The starting design is a 68-residue minibinder with three helices, set against the strands and loops of the copper chaperone PCu(A)C from Vibrio.

Target sequence: MKAKNVVKAIALNVLLLSSFAHAKADITVQDPYARAMAPGAATSAVFVTFANEGKENIDIVAAETPAAGKVELHDVIKDGDMMKMRQVDHITLAAGSSTTLKPGSLHIMLFDLVKPLTEGETIDVNLTYSNGEKQTFKAPVKKVMAGMKKHMNH

Starting design: DPELDEFVFDVLIHLMPKYTSEISRKEARKEVKKNLKLWKEAGIELDEEKAVDASYYFWKKYLKSKNQ

Structure prediction before any mutation:
């Protein structure tokens, strides 16, 4: 019966030994941040780059955070002179590439903020992937300069 | 203009919970100025008229895309 616990753990590991790089395990979260907004704002957004180092596409299908009452996945699509900002059902993370969420493009939209997001704070962001796996990352709150590098290297 | 584009984005997400319809250019300027102040405190100054023009234009485009 000691083997029962070991077999239980080993059997799970052996059955999955062809092992599976979970899509979550293959997703690297890079440079996440939430936007500090004007006083009185009830909204914000999270920006981040995801590197999918796996062999299969995976979708982000939901996001949530304790910092907001409602979270939506959004895109901005330019069509000629039109700019369409809309909720999307998912964000595809293409295999072997990076997907960047940034102002004016794909983003995680935060509605009904529990409290104002202040620079220097962090929020937790919880993602759900299309395979049912979840991932949490911390997003520091940054003022507008986070997305506006001035090509400053020194 | 990447700075103006990012500014317009911030204005649009600020407007979304407050308004569901067209607003006057005067109302747009009032909201734009709130964001200009925040950006100025961060060391970024944008031309107010360009910021109002772009934000007002894209707010109307957003509403049309939402209401269709």
């Amino acid at each position: 019966m000691k083997a029962k616990n070991v077999v239980k753990a080993i059997a799970l590991n052996v059955l999955l030994l062809s092992s599976f790089a979970h899509a979550k395990a293959d997703i690297t979260v890079q440079d996440p941040y939430a936007r500090a907004m004007a006083p009185g704002a009830a909204t914000s957004a999270v920006f981040v780059t995801f590197a999918n180092e796996g062999k299969e596409n995976i979708d982000i299908v939901a996001a949530e955070t304790p910092a907001a009452g409602k979270v939506e996945l959004h895109d901005v699509i330019k069509d000629g002179d039109m700019m369409k900002m809309r909720q999307v059902d998912h964000i595809t993370l293409a295999a072997g590439s990076s997907t960047t969420l940034k102002p004016g493009s794909l983003h995680i939209m935060l509605f009904d903020l529990v409290k104002p997001l202040t620079e220097g704070e962090t929020i937790d962001v919880n993602l759900t992937y299309s395979n049912g796996e979840k991932q949490t990352f911390k997003a520091p709150v940054k003022k507008v300069m986070a997305g506006m590098k001035k090509h400053m290297n020194h | 203009d990447p700075e103006l584009d990012e500014f317009v984005f911030d204005v649009l997400i600020h407007l979304m919970p407050k308004y569901t319809s067209e607003i006057s250019r005067k109302e747009a300027r009032k909201e734009v100025k709130k964001n200009l102040k925040l950006w100025k405190e961060a060391g970024i100054e944008l031309d107010e008229e360009k910021a109002v023009d772009a934000s007002y234009y894209f707010w109307k485009k957003y509403l049309k895309s939402k209401n269709q």

Helix 1 lies across the target's strands, with F9, L12, I13 and M16 on a methionine-rich surface and E6 and D10 forming salt bridges to target R35. Helix 2 reaches the loops around target M37 and V144, while helix 3 runs beside target M82 to M85. Every structure and effect described here is a computed prediction, untested by experiment.

Problem: What happens when the binder takes L38V in helix 2, I44V in the following loop and F58M in helix 3?

Solution: This mutant is predicted to weaken binding, so the starting design stays. The shorter V38 keeps target A38 but loses target M37. V44 remains at the fringe, and M58 adds target M82 to its contact with M83. The lost reach at position 38 may be the cost, although the mutations are not tested separately.

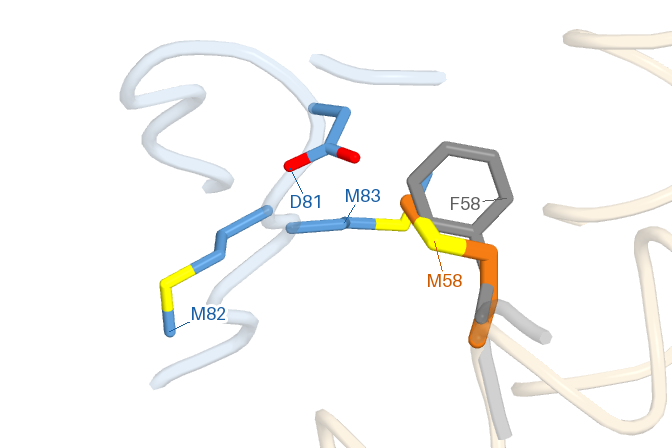
F58M beside target D81, M82 and M83, with the old side chain in gray, the new one in orange and target residues in blue. Only one of the repeated predictions is pictured each time, with dashes for its possible hydrogen bonds; the description keeps to bonds found in a majority of the models.

Problem: How do F9D and P17Q, both in helix 1, affect the design?

Solution: They are predicted to impair binding severely and are discarded. F9 normally fills a largely nonpolar pocket that includes target F47, V76, M85 and H107, while P17 rests on target T43. The mutant cannot be placed reliably, but burying a charged aspartate where a ring sat is a likely penalty.

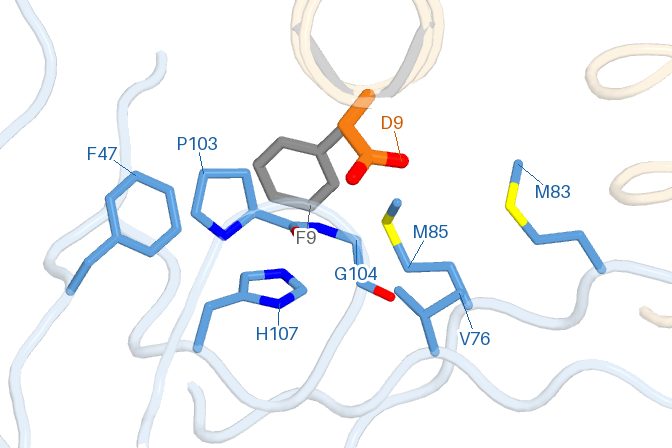
F9D, overlaid on the earlier design's pose, among target F47, V76, M85 and H107.

Problem: What does A42S in helix 2 do on its own?

Solution: It is predicted to improve binding, and this mutant becomes the best design so far. Alanine only grazes target V144 and M145, whereas serine settles against M145. A small polar side chain seems to suit this loop.

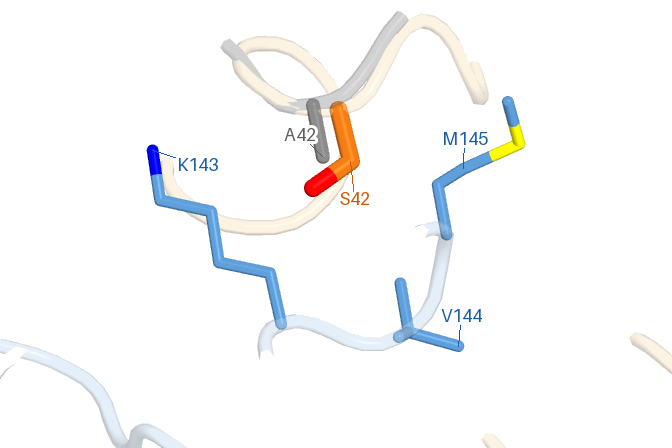
A42S next to target K143, V144 and M145.

Problem: What follows from I13F in helix 1 together with S42N?

Solution: Binding is predicted to weaken sharply, and neither mutation is kept. Beforehand, I13 nestles among target M37, S44, M85 and M109, and S42 meets target M145. Both replacements are larger and may crowd their sites, but there is no dependable model of the complex to confirm it.

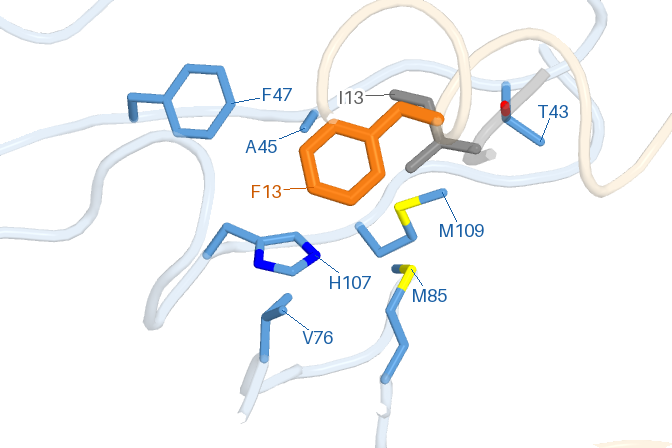
I13F with target T43, F47, M85 and M109.

Problem: How does the binder fare with E6A in helix 1 and W39F in helix 2?

Solution: The pair is predicted to impair binding greatly and is dropped. Alanine cannot make E6's salt bridge to target R35, and phenylalanine offers target V144 a smaller ring than W39 does. Either could matter, since the mutant's position on the target is uncertain.

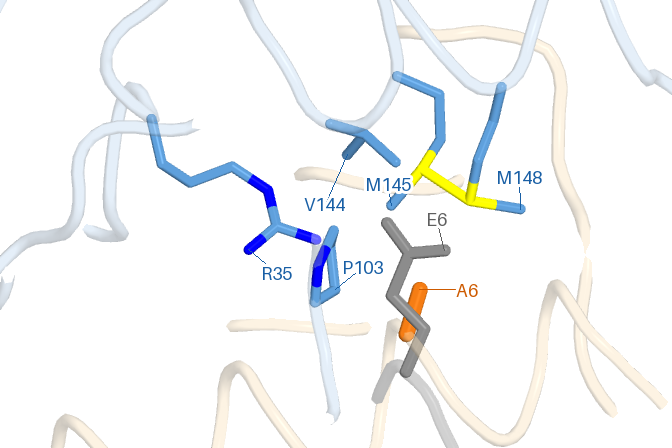
E6A with target R35 and P103.

Problem: What if each helix changes, through F9M, S42W and Y57E?

Solution: This combination is predicted to weaken binding greatly, so it is set aside. It removes one ring from the pocket at target F47 and another from beside target D81, where glutamate could be repelled. It also adds bulk near target M145. With no trustworthy placement, these remain possible causes only.

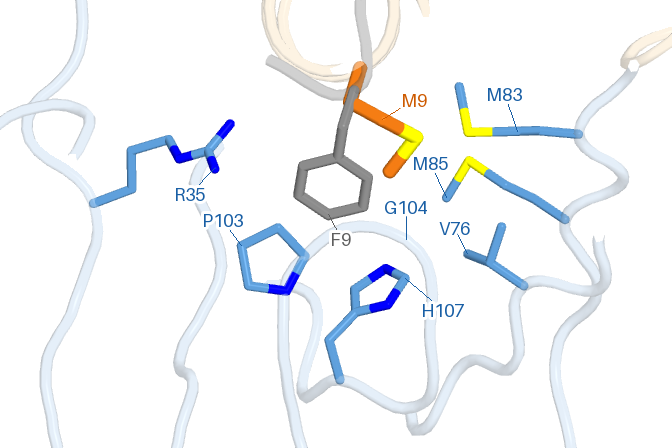
F9M among target V76, M85, P103 and H107.

Problem: What is the effect of L38F in helix 2 with F58N in helix 3?

Solution: Together they are predicted to strengthen binding, and both are carried forward. Where L38 touches only target M37, F38 spreads over the target loop from A36 to P39 and reaches K143. N58 trades packing against target D81 to M83 for hydrogen bonds to the backbone of D81 and M83. A broad ring on a loop and an amide beside available backbone are both plausible gains, and neither can claim sole credit.

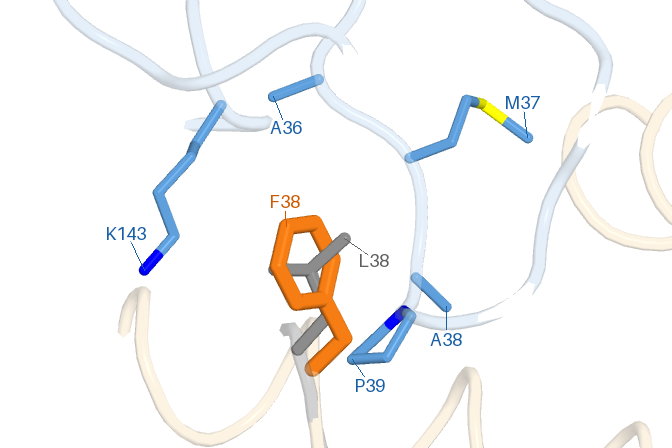
L38F against target A36 to P39 and K143.

Problem: How do the conservative mutations E6D in helix 1 and Y57F in helix 3 turn out?

Solution: They are predicted to impair binding and are not kept. D6 still touches target P103 but loses the salt bridge to target R35, while F57 retains tyrosine's contacts with target D81 and M82. The likelier cause is that aspartate, one carbon shorter than glutamate, has the charge without the reach.

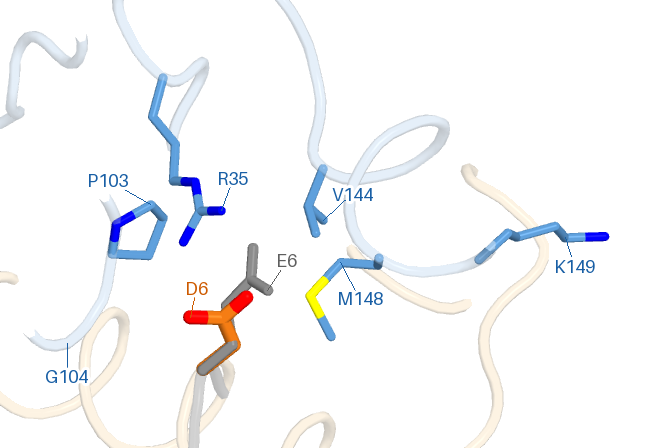
E6D near target R35, P103 and G104.

Problem: What do D10E and I13S do to helix 1's interface?

Solution: The mutant is predicted to weaken binding substantially, leaving the best design so far in place. E10 preserves the salt bridge to target R35. S13 keeps the backbone hydrogen bond to target T43 and the contact with M109, but loses target M37, S44 and M85. Binder F9 also slips from target P103 and G104. Serine probably leaves this nonpolar site underfilled.

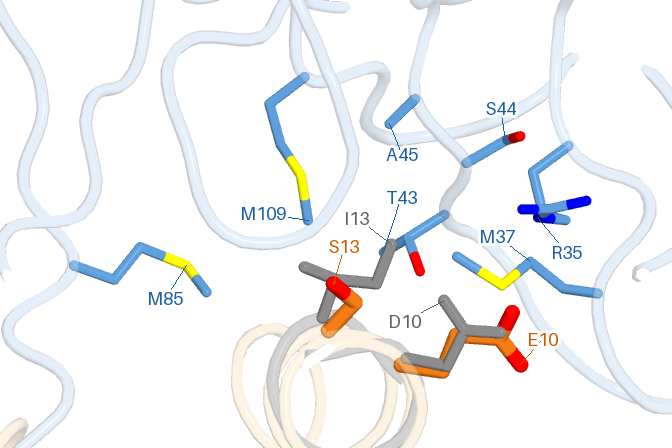
I13S and D10E with target R35, M37, T43, M85 and M109.

Problem: What comes of combining F9M, I13F and H14L in helix 1?

Solution: These mutations are predicted to impair binding heavily, and all are dropped. Of F9's target partners, M9 retains only F47 and P103. F13 holds only target M85 and loses the hydrogen bond to T43, while position 14 shifts from target A41 to M37. The new residues are all hydrophobic, which suggests that shape matters here as well.

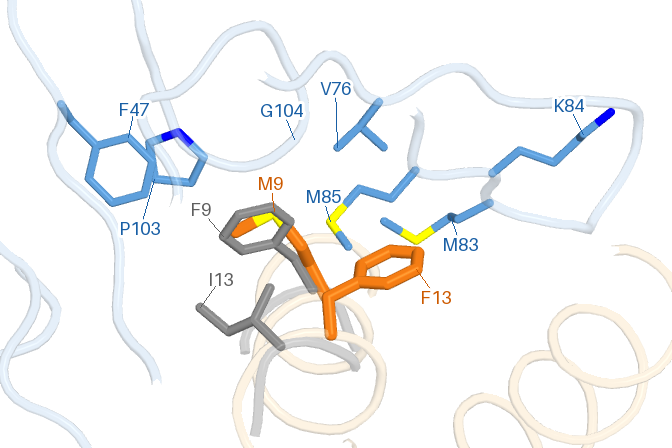
F9M and I13F with target F47, V76, M85 and P103.

Problem: How does the design respond to M16I in helix 1 and Y62A in helix 3?

Solution: Binding is predicted to improve, so both mutations are adopted. The contacts do not readily explain why. I16 loses methionine's packing on target F111 and only brushes M85, and A62 gives up tyrosine's faint touch on target M85. Elsewhere, binder P17 gains target F111, and binder D10 shifts its packing from target M37 to R35.

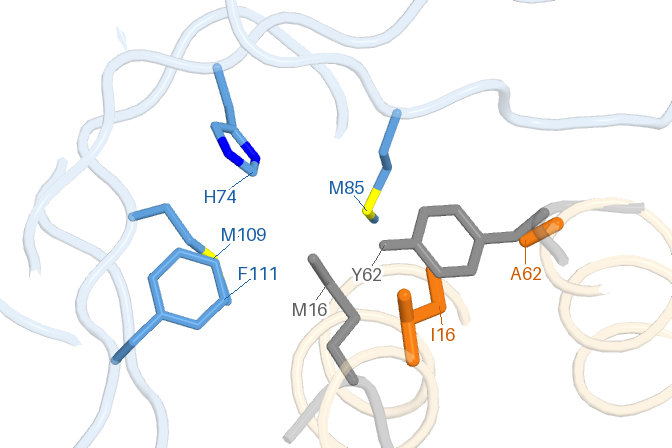
M16I and Y62A near target H74, M85, M109 and F111.

Problem: What happens with H14E and P17G in helix 1, plus the reversal A62Y?

Solution: The trio is predicted to strengthen binding and becomes the best design so far. E14 rests on target A41 as histidine did, G17 largely withdraws from target T43 and F111, and Y62 skims target M85. The gains appear elsewhere, as binder D10, I16 and K34 pick up target M37, F111 and A38, respectively. Removing proline may let the helix settle differently, though that mutation is not isolated.

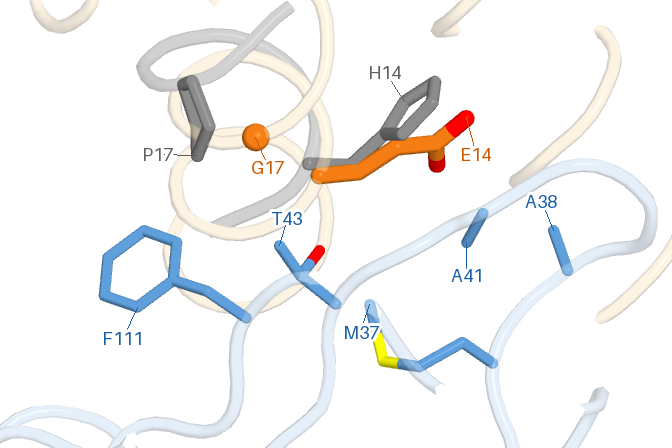
H14E and P17G with target M37, A41, T43 and F111.

Problem: What results from E6A and I13E in helix 1, with I44L in the loop?

Solution: This mutant is predicted to weaken binding drastically and is rejected. A6 loses the salt bridge to target R35. E13 forms a hydrogen bond to target H107, but gives up target M37, S44 and T43 and brings a charge between target M85 and M109. Position 44 moves from target V144 and A146 to M145. The helix 1 changes look the most costly.

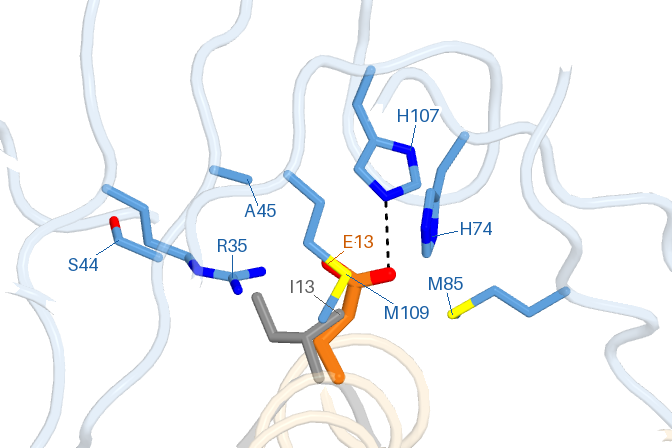
I13E among target S44, M85, H107 and M109.

Problem: How do N35M and F38L in helix 2 compare with the best design so far?

Solution: They are predicted to impair binding, so neither stays. Position 35 is marginal before and after. L38 holds target M37 and K143 but lets go of A36, A38 and P39, and binder K34 also loses that loop. This supports the idea that the ring's breadth is useful.

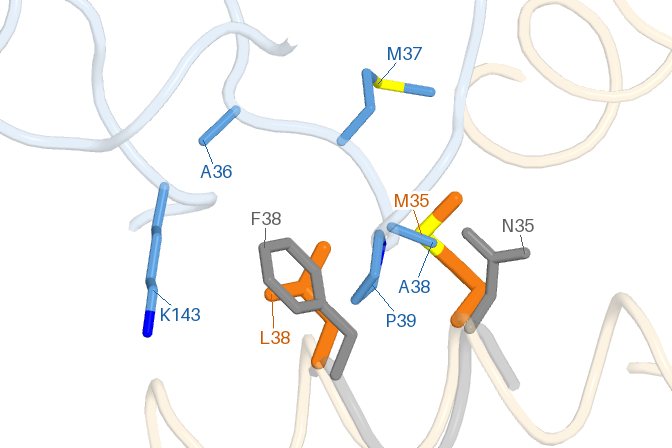
F38L and N35M beside target A36 to P39 and K143.

Problem: What if isoleucine enters helices 1 and 2, as G17I and F38I?

Solution: Binding is predicted to weaken greatly, and the mutant is discarded. No reliable arrangement emerges. I17 may crowd target T43 and F111, and the branched I38 may cover the loop around target A38 less well than a flat ring.

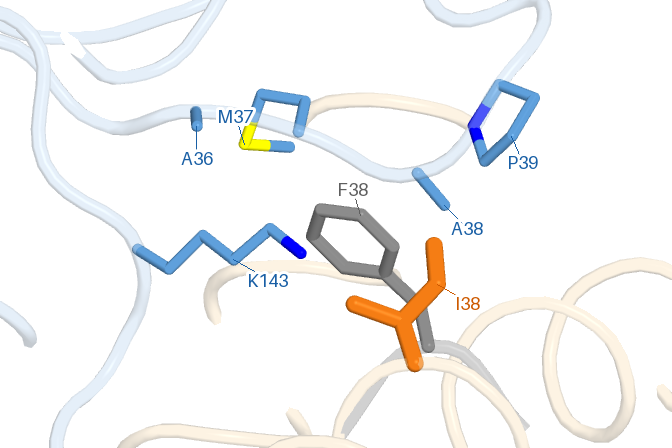
F38I, overlaid on the earlier design's pose, beside target A36 to P39 and K143.

Problem: What is the outcome of I13V in helix 1 with E41G in helix 2?

Solution: Predicted binding is essentially unchanged, and the best design so far is retained. V13 keeps most of isoleucine's contacts, including the hydrogen bond to target T43. It loses target M85, which binder I16 picks up. G41 gives up a salt bridge to target K143, suggesting that this bridge is dispensable or its loss is offset.

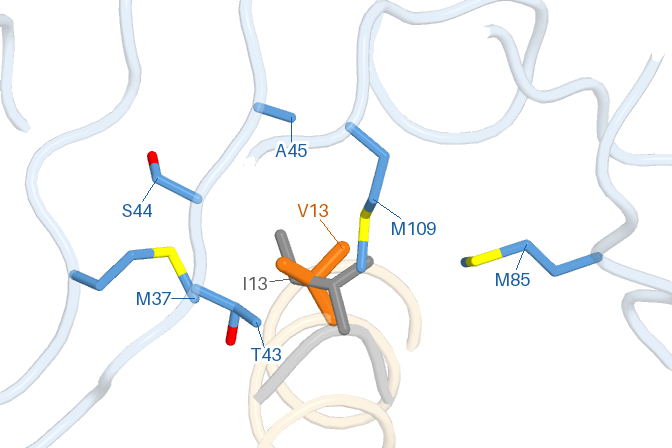
I13V among target M37, T43, S44, M85 and M109.

Problem: What do K34Q and N35R in helix 2 bring?

Solution: The pair is predicted to impair binding and is not adopted. Q34 keeps the hydrogen bond to the backbone of target P39 but loses lysine's packing on target A38. The binder's new arginine, like the asparagine before it, scarcely reaches that alanine. Because binder L12 and E14 gain contacts, the explanation is incomplete.

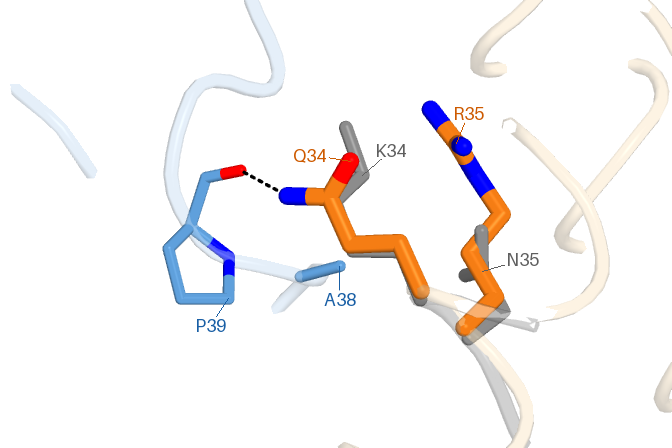
K34Q and N35R near target A38 and P39.

The best design overall carries H14E, M16I, P17G, L38F, A42S and F58N, which together are predicted to strengthen binding greatly over the start.

Final design: DPELDEFVFDVLIELIGKYTSEISRKEARKEVKKNLKFWKESGIELDEEKAVDASYYNWKKYLKSKNQ

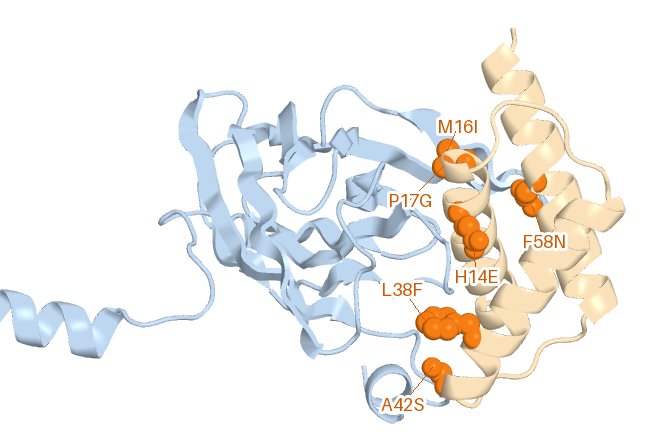
The whole final complex, with the target in pale blue, the binder in pale orange and side chains that differ from the start as orange spheres.

Against this target, the predictions favor a closely fitted hydrophobic center: a phenylalanine at binder position 9 for the pocket at target F47, V76 and H107, and isoleucine or valine at 13 beside target M37 and M109. Next to these, they favor acids at binder positions 6 and 10 to pair with target R35, with glutamate's reach at 6.

Around that center, the favored binder has an aromatic ring at 38 and lysine at 34 on the target's A36 to P39 loop, serine at 42 by target V144, and asparagine at 58 for the backbone of target D81 and M83. The predictions disfavor mutants with charge or methionine at 9, polar or bulky residues at 13, a shortened side chain at 6, aliphatic residues at 38, or larger ones at 17 and 42. Only A42S is tested alone, so the other preferences are inferred from mutations made in combination.